User: The target is a 4-oxalocrotonate tautomerase-like domain-containing protein.

Target sequence: MPFANFKVPEKTLTPKQKELIVTRTTELYVELYGERARANTMVLVEEVTDGGWGIGGDVLTLAMLGEATPTEDA

Starting minibinder: DNNIPIIVKADKPMSKALRKFIEFIKRVALIVYNSLKKQKGVKAKYIEIDVNIGESSVDIDIPSDGDKNKIKVIQIELHDIVDKNQ

Co-folded model of the target and the binder:
């Protein structure tokens, strides 16, 4: 069964945009394998919560992407 | 902003169907990138998107201002697919 998996950061895509991912990915499988693929294509869009992404042993957070100075000065 | 250069690195030639799909994924990449930039404190580093197609891959990079660190924020796996245009 054709299967596609998307892992994206949370709070970056609207429900309509996720729907578009599902439909356009299904159309890829249909274009490659014919209309019978449509009913059998599964597409999963997973949203990764902040702090749930790591690269090279380091956890990736939105704060790290910005490298913002801490807003709290004691 | 649609003027950001997007770099596509494929390890094998892509069929027309896959190239059309990658063009759509580039738009998804821009949506995610712009959303991350709107969030306060996010300085877009080097944003990478991996697309795995069986044993093949396509990397889609959105270069950021002066940043040398790669940050993979989207992972896409296309299973049960063989792109035959090699």
């Amino acid at each position: 069964m054709p299967f596609a998996n998307f892992k994206v950061p949370e709070k970056t895509l609207t429900p309509k945009q996720k729907e578009l991912i599902v439909t356009r990915t299904t159309e890829l499988y249909v274009e490659l394998y014919g209309e019978r693929a449509r009913a059998n294509t599964m597409v999963l869009v997973e949203e990764v919560t902040d702090g749930g992404w790591g690269i090279g042993g380091d956890v990736l957070t939105l704060a790290m992407l910005g490298e913002a100075t801490p807003t709290e000065d004691a | 902003d649609n003027n950001i250069p997007i770099i596509v690195k494929a390890d094998k030639p892509m069929s027309k169907a896959l190239r059309k799909f990658i063009e759509f994924i580039k738009r998804v990449a821009l949506i995610v990138y712009n959303s991350l930039k709107k969030q306060k404190g996010v300085k877009a580093k080097y944003i990478e998107i991996d697309v795995n197609i069986g044993e093949s891959s396509v990397d889609i990079d959105i270069p950021s201002d002066g940043d040398k660190n790669k940050i993979k924020v989207i992972q896409i796996e296309l299973h049960d697919i063989v792109d035959k245009n090699q």

All structures and outcomes here come from computation, not measurement.

What does K40Y do as a first step?

Advisor: Binder Lys40, in helix 1, has no consistent target contact. The mutation is predicted to be beneficial. Tyr40 rests against target Leu62 and Ala63, probably covering a nonpolar patch that lysine leaves unused. This design becomes the baseline, from which each step starts until something improves on it.

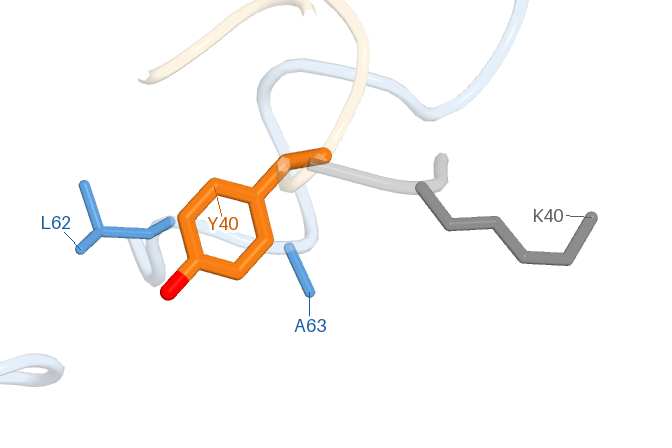
K40Y beside target Leu62 and Ala63, with the old side chain gray, the new one orange and target residues blue. Each close-up shows one of several predicted models, with close polar atoms joined by dashes; the text follows the consensus of the predictions, so the two can differ.

User: What about L78F?

Advisor: Binder Leu78, in strand 4, only grazes target Phe3, Ala4, Thr25, Leu28 and Tyr29. Predicted affinity is lower with phenylalanine. The ring presses against all of these but Phe3, while nearby binder Asp80 loses its hold on target Pro2 and Tyr33. The extra bulk may displace the adjoining loop.

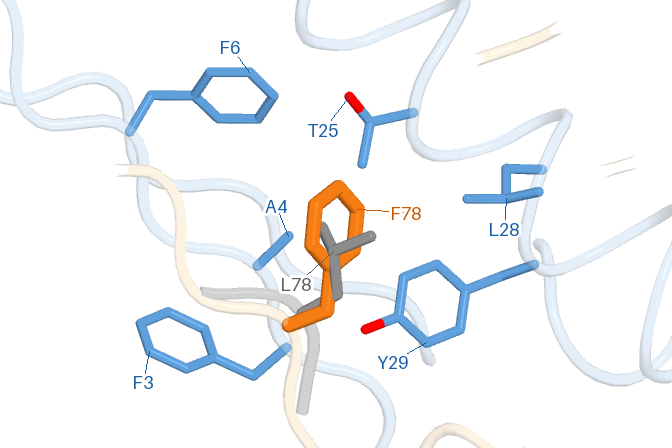
L78F among target Ala4, Thr25, Leu28 and Tyr29.

User: And I74D/I81Y?

Advisor: Binder Ile74, in strand 4, touches target Val8, and the binder's loop residue Ile81 meets target Tyr29 and Leu32. The modelled interaction gets much weaker. The binder shifts, bringing Asp74 to target Lys7 and Tyr81 to target Leu28 and Leu32. Backbone hydrogen bonds from binder Gln75 and Glu77 to target Lys7 and Asn5 disappear. A charge at a nonpolar site could upset this strand pairing, though neither mutation is tested alone.

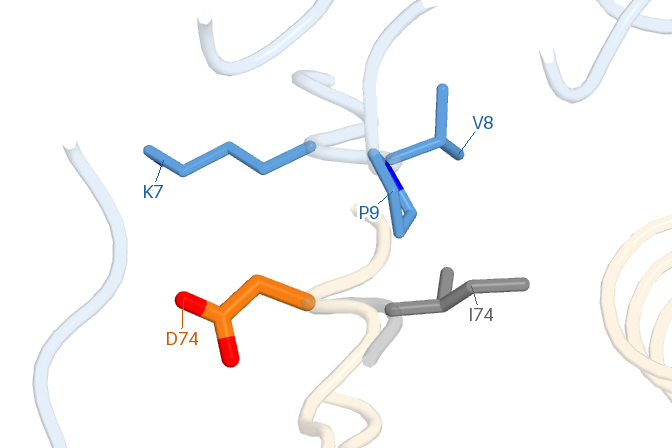
I74D near target Lys7, Val8 and Pro9.

User: How does I71V fare?

Advisor: Binder Ile71, in strand 4, lies against target Leu60 and Leu65. This step is predicted to be neutral and is not kept. The shorter valine reaches only Leu65, suggesting that the Leu60 contact matters little.

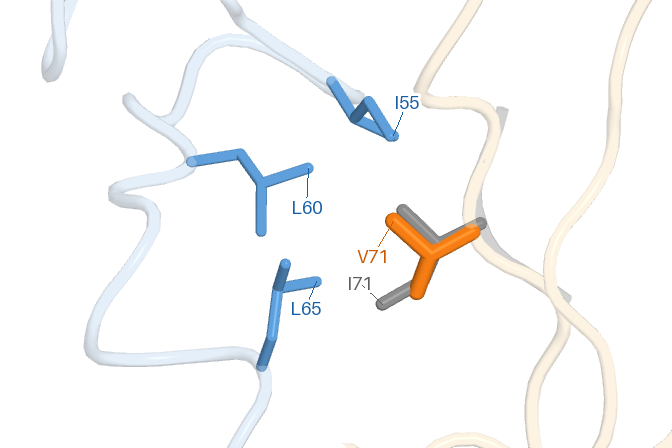
I71V with target Ile55, Leu60 and Leu65.

User: What happens with V32M/S35Y?

Advisor: In binder helix 1, Val32 contacts target Pro9, Thr12 and Leu13, while Ser35 touches Thr12 and hydrogen-bonds to the target's Lys11 backbone. The pair is predicted to be deleterious. Met32 adds target Val8 and Tyr35 leans on Lys11, but binder Leu36 and Gln39 lose contacts with Pro9 and Lys11, respectively. Larger side chains may crowd this target loop.

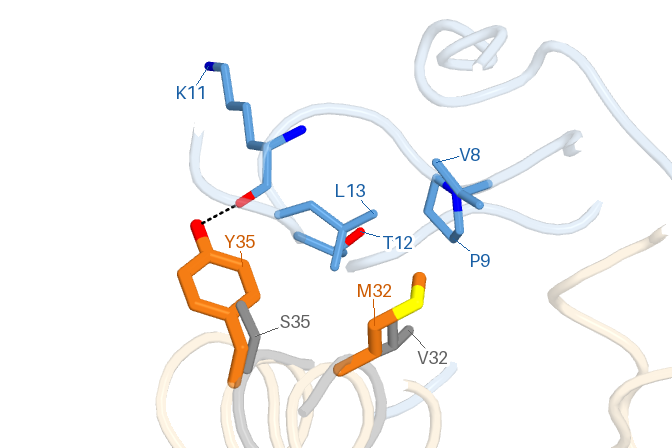
V32M/S35Y beside target Val8, Pro9, Lys11, Thr12 and Leu13.

User: What does I76Y do?

Advisor: Binder Ile76, in strand 4, sits against target Phe6. The modelled interaction gets weaker. Tyrosine still meets Phe6, but contacts with target Pro2, Leu32 and Leu65 are lost elsewhere, so fitting the ring may strain the interface.

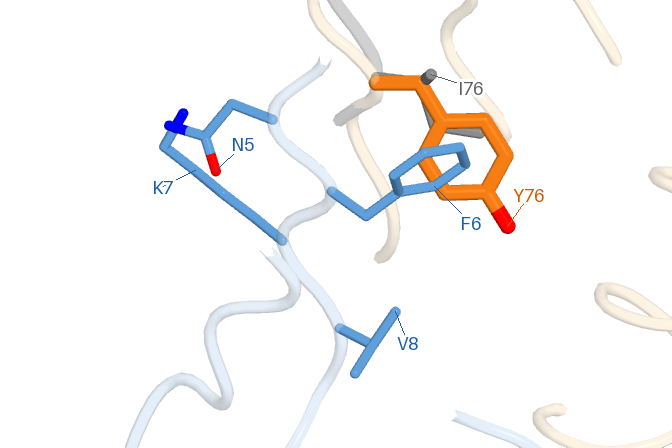
I76Y along target Asn5, Phe6, Lys7 and Val8.

User: And I76K, at the same position?

Advisor: This again replaces the isoleucine against target Phe6. Predicted affinity is far lower. No reliable bound arrangement emerges, so new contacts cannot be described. The cost of burying a charge beside Phe6 is a plausible cause.

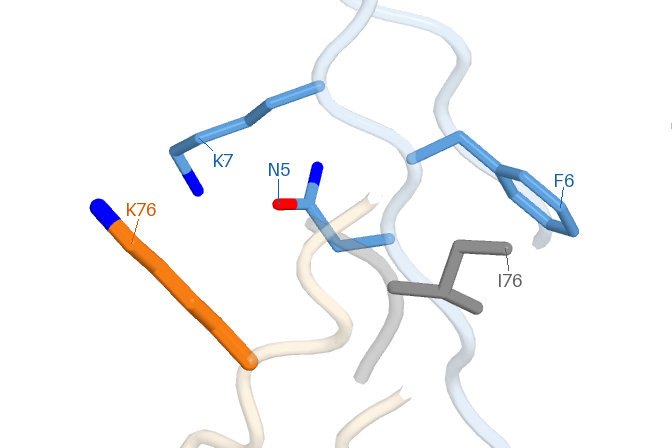
I76K overlaid on the baseline pose, near target Asn5, Phe6 and Lys7.

User: What about V32A/K43R?

Advisor: Binder Val32 touches target Pro9, Thr12 and Leu13. Binder Lys43, in a loop, makes a backbone hydrogen bond with target Leu65 and lies along Gly66 to Ala68. Together the mutations lower predicted affinity. Ala32 only brushes Thr12 and Leu13, and Arg43 has no lasting contact. Either loss could be responsible.

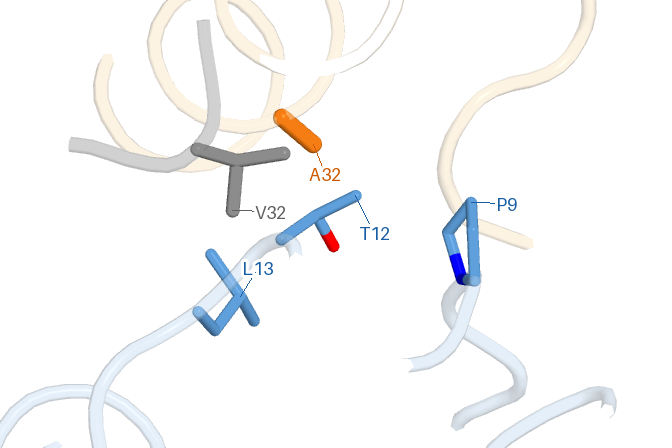
V32A facing target Pro9, Thr12 and Leu13.

User: How does F21K turn out?

Advisor: Binder Phe21, in helix 1, rests on target Thr25 and Leu28. The mutation is predicted to be strongly deleterious. In a shifted pose, Lys21 meets target Leu28, Tyr29 and Leu32 and hydrogen-bonds to Tyr33, while the helix loses contacts with target Gln17, Leu20 and Glu31. The nonpolar ring probably helps seat the whole helix.

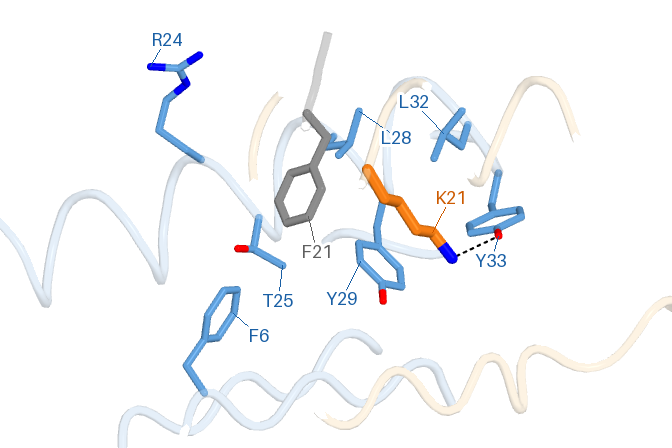
F21K among target Thr25, Leu28, Tyr29, Leu32 and Tyr33.

User: What happens with S64L/N69L?

Advisor: Neither binder Ser64, in strand 3, nor Asn69, in strand 4, consistently touches the target. The modelled interaction gets stronger, and both mutations join K40Y in the baseline. Leu64 meets target Leu65 and Thr69, and Leu69 meets target Ile55. Binder Glu77 also gains a salt bridge to target Lys7, although binder Lys43 loses its backbone bond. Added nonpolar burial likely explains the gain.

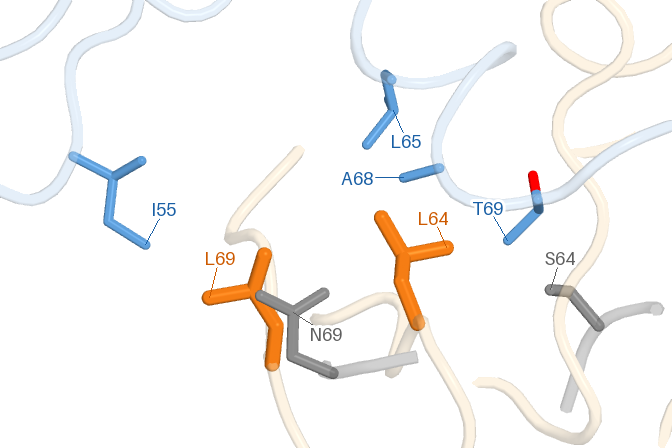
S64L/N69L near target Ile55, Leu65 and Thr69, with the earlier binder overlaid on the new pose.

User: And F24M/L69N?

Advisor: Binder Phe24, in helix 1, covers target Leu20, Ile21 and Arg24, and binder Leu69 touches target Ile55. Predicted affinity is lower. Met24 keeps Ile21 and Arg24 but misses Leu20, and Asn69 lets go of Ile55. Both reduce nonpolar contact, so both may contribute.

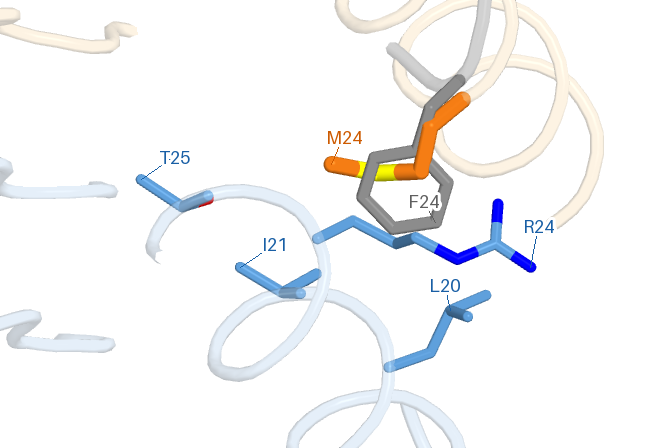
F24M beside target Leu20, Ile21 and Arg24.

User: What does L36A/D59H do?

Advisor: Binder Leu36, in helix 1, spans target Pro9, Thr12 and Leu62, whereas binder Asp59, in strand 3, has no regular target partner. This step makes the modelled interaction much weaker. Ala36 just grazes Thr12, His59 finds no partner, and other binder residues lose contacts with target Phe6, Pro9 and Leu65. Removing the bridging leucine seems the likelier cause, but it is not isolated.

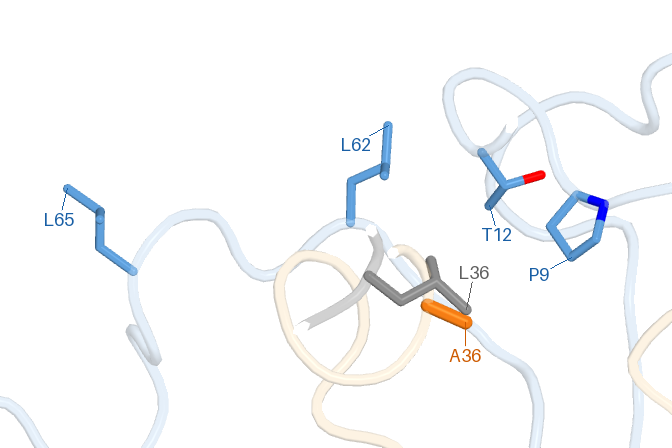
L36A with target Pro9, Thr12, Leu62 and Leu65.

User: How about Y40Q/I76L?

Advisor: Binder Tyr40 lies on target Leu62 and Ala63, and binder Ile76 on target Phe6. The combination is predicted to be deleterious. Leu76 retains Phe6, while Gln40 keeps only Leu62. Poorer coverage of that patch may be the reason, though the two effects are mixed.

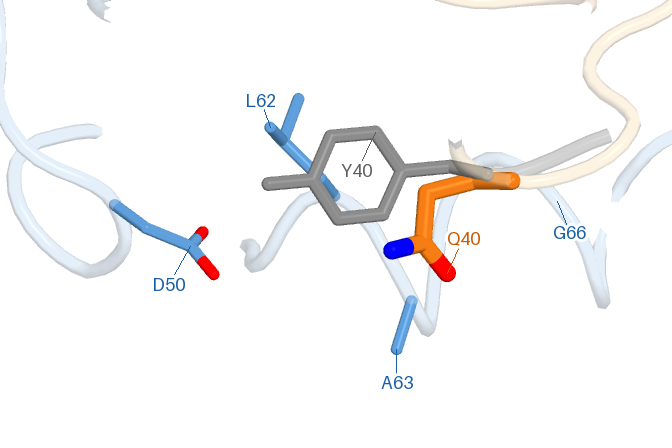
Y40Q near target Leu62 and Ala63.

User: What is the effect of R27K?

Advisor: Binder Arg27, in helix 1, sits close to another positive charge, target Arg24. With lysine, predicted affinity is lower. Lys27 makes no stable target contact. Easing a repulsion would be expected to help, so the contacts do not explain this result.

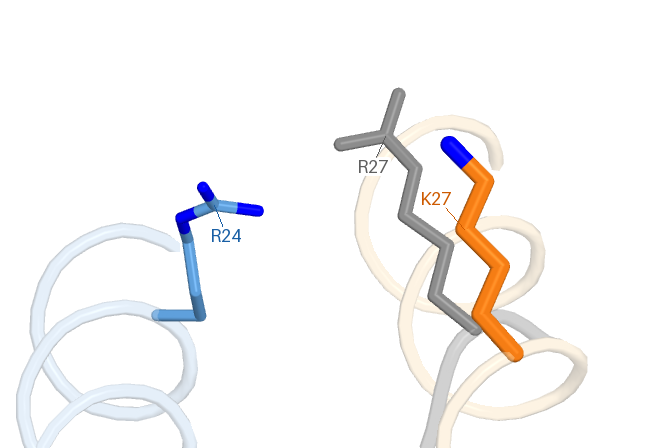
R27K and target Arg24.

User: And I76L/N85E?

Advisor: Binder Ile76 touches target Phe6, and the binder's loop residue Asn85 has no persistent contact. Predicted affinity is essentially unchanged, so the baseline stays. Leu76 keeps Phe6, and Glu85 skims target Leu32. Leucine appears tolerated here, which points toward Y40Q as the trouble in Y40Q/I76L.

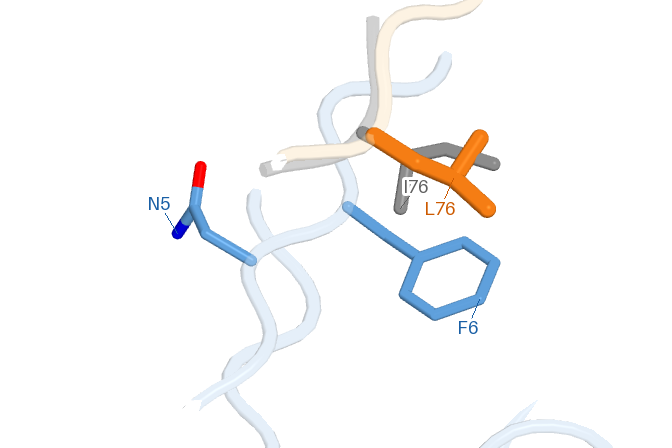
I76L beside target Asn5 and Phe6.

User: What about G41H?

Advisor: Binder Gly41, in the loop after helix 1, lightly touches target Gly66 and Thr69. Histidine is predicted to be strongly deleterious. It only brushes target Leu65, and binder strand 4 loses contacts with target Ile55 and Leu65, plus the Lys7 salt bridge. The loop may need glycine's small size or backbone freedom.

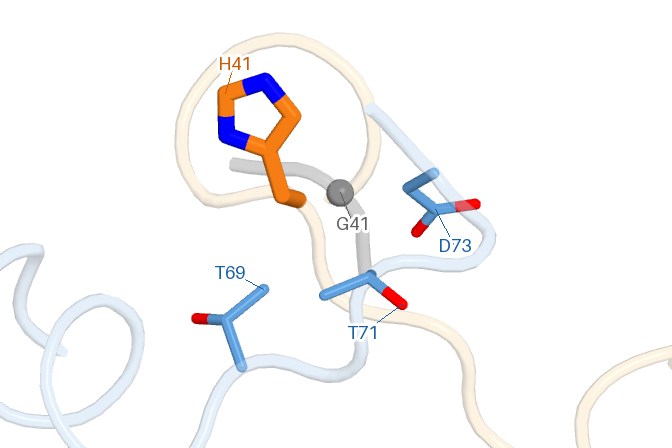
G41H near target Thr69, Thr71 and Asp73.

User: How does I25G/D80I fare?

Advisor: Binder Ile25, in helix 1, contacts target Phe6, and the backbone of binder Asp80, in a loop, hydrogen-bonds to target Tyr33. The modelled interaction gets far weaker, with no dependable pose to inspect. Glycine removes a nonpolar side chain and could destabilize the helix, but Ile80 may also contribute.

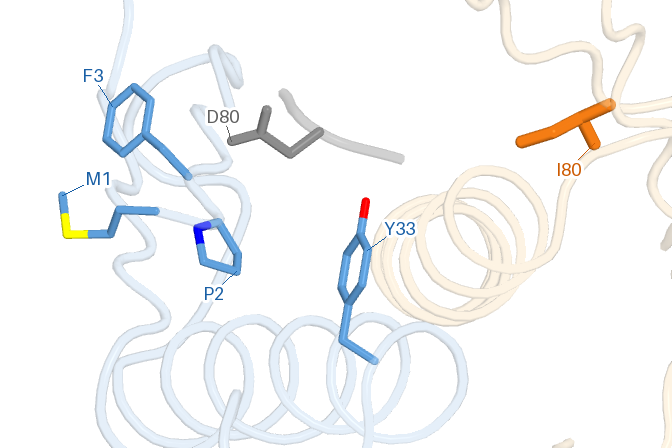
D80I overlaid on the baseline pose, near target Met1, Pro2, Phe3 and Tyr33.

User: What does D80G do alone?

Advisor: Binder Asp80 again starts with its backbone bond to target Tyr33. Predicted affinity is lower. Gly80 preserves that bond, yet binder strand 4 loses contacts with target Ile55 and Leu65 and the Lys7 salt bridge. A floppier loop might unsettle the strand, though the local contacts offer no explanation.

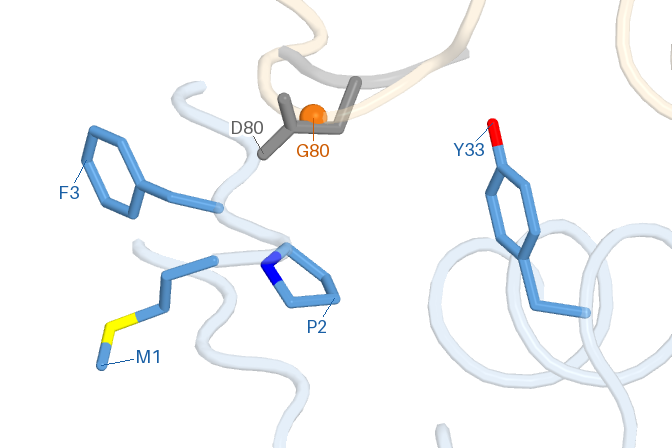
D80G with target Met1, Pro2, Phe3 and Tyr33.

User: And L64N?

Advisor: Binder Leu64 rests on target Leu65 and Thr69. The mutation is predicted to be neutral and is not adopted. Asn64 instead hydrogen-bonds to the backbone of target Ala68. Either that bond offsets the lost packing, or Leu69 supplies most of the gain from S64L/N69L.

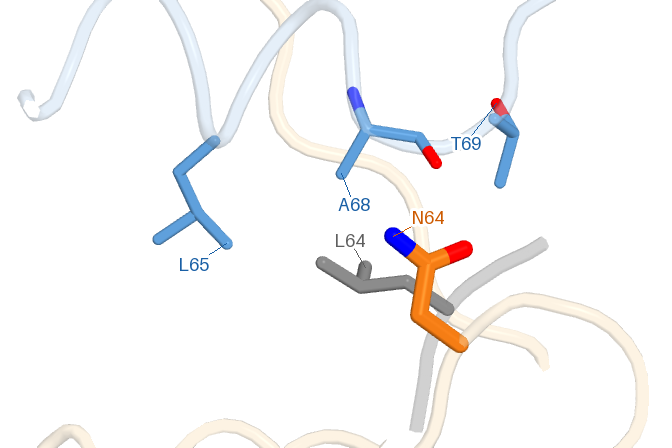
L64N beside target Leu65, Ala68 and Thr69.

User: Which design comes out best overall?

Advisor: It is K40Y/S64L/N69L, with a confidently modelled interface and much higher predicted affinity than the start.

Final sequence: DNNIPIIVKADKPMSKALRKFIEFIKRVALIVYNSLKKQYGVKAKYIEIDVNIGESSVDIDIPLDGDKLKIKVIQIELHDIVDKNQ

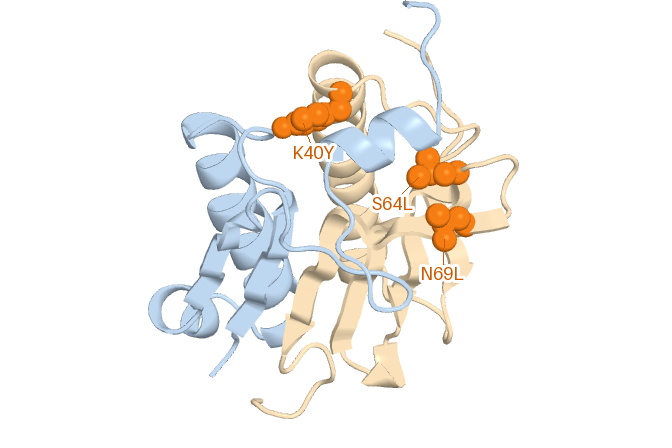
The whole complex, with the target pale blue, the binder pale orange and the K40Y/S64L/N69L side chains as orange spheres.

User: What does this target want from a binder?

Advisor: The predictions favor a binder strand whose backbone, at Gln75, Glu77 and His79, pairs with target Lys7, Asn5 and Phe3. Aliphatic side chains suit binder positions 74, 76 and 78, facing target Val8, Phe6 and Leu28. Alongside, they favor a nonpolar helix face, with binder Phe21 against the target helix and, judging from paired mutations, Phe24, Ile25, Val32 and Leu36.

The predicted gains come from extending this interface, with binder Tyr40 over target Leu62 and Ala63 and probably binder Leu69 on target Ile55. Binder position 64 accepts leucine or asparagine.

Within the binder, the predictions disfavor charge at 21, 76 and probably 74, and aromatic rings at 76 and 78. They also favor keeping Arg27, Gly41 and Asp80, which matter more than their direct contacts suggest.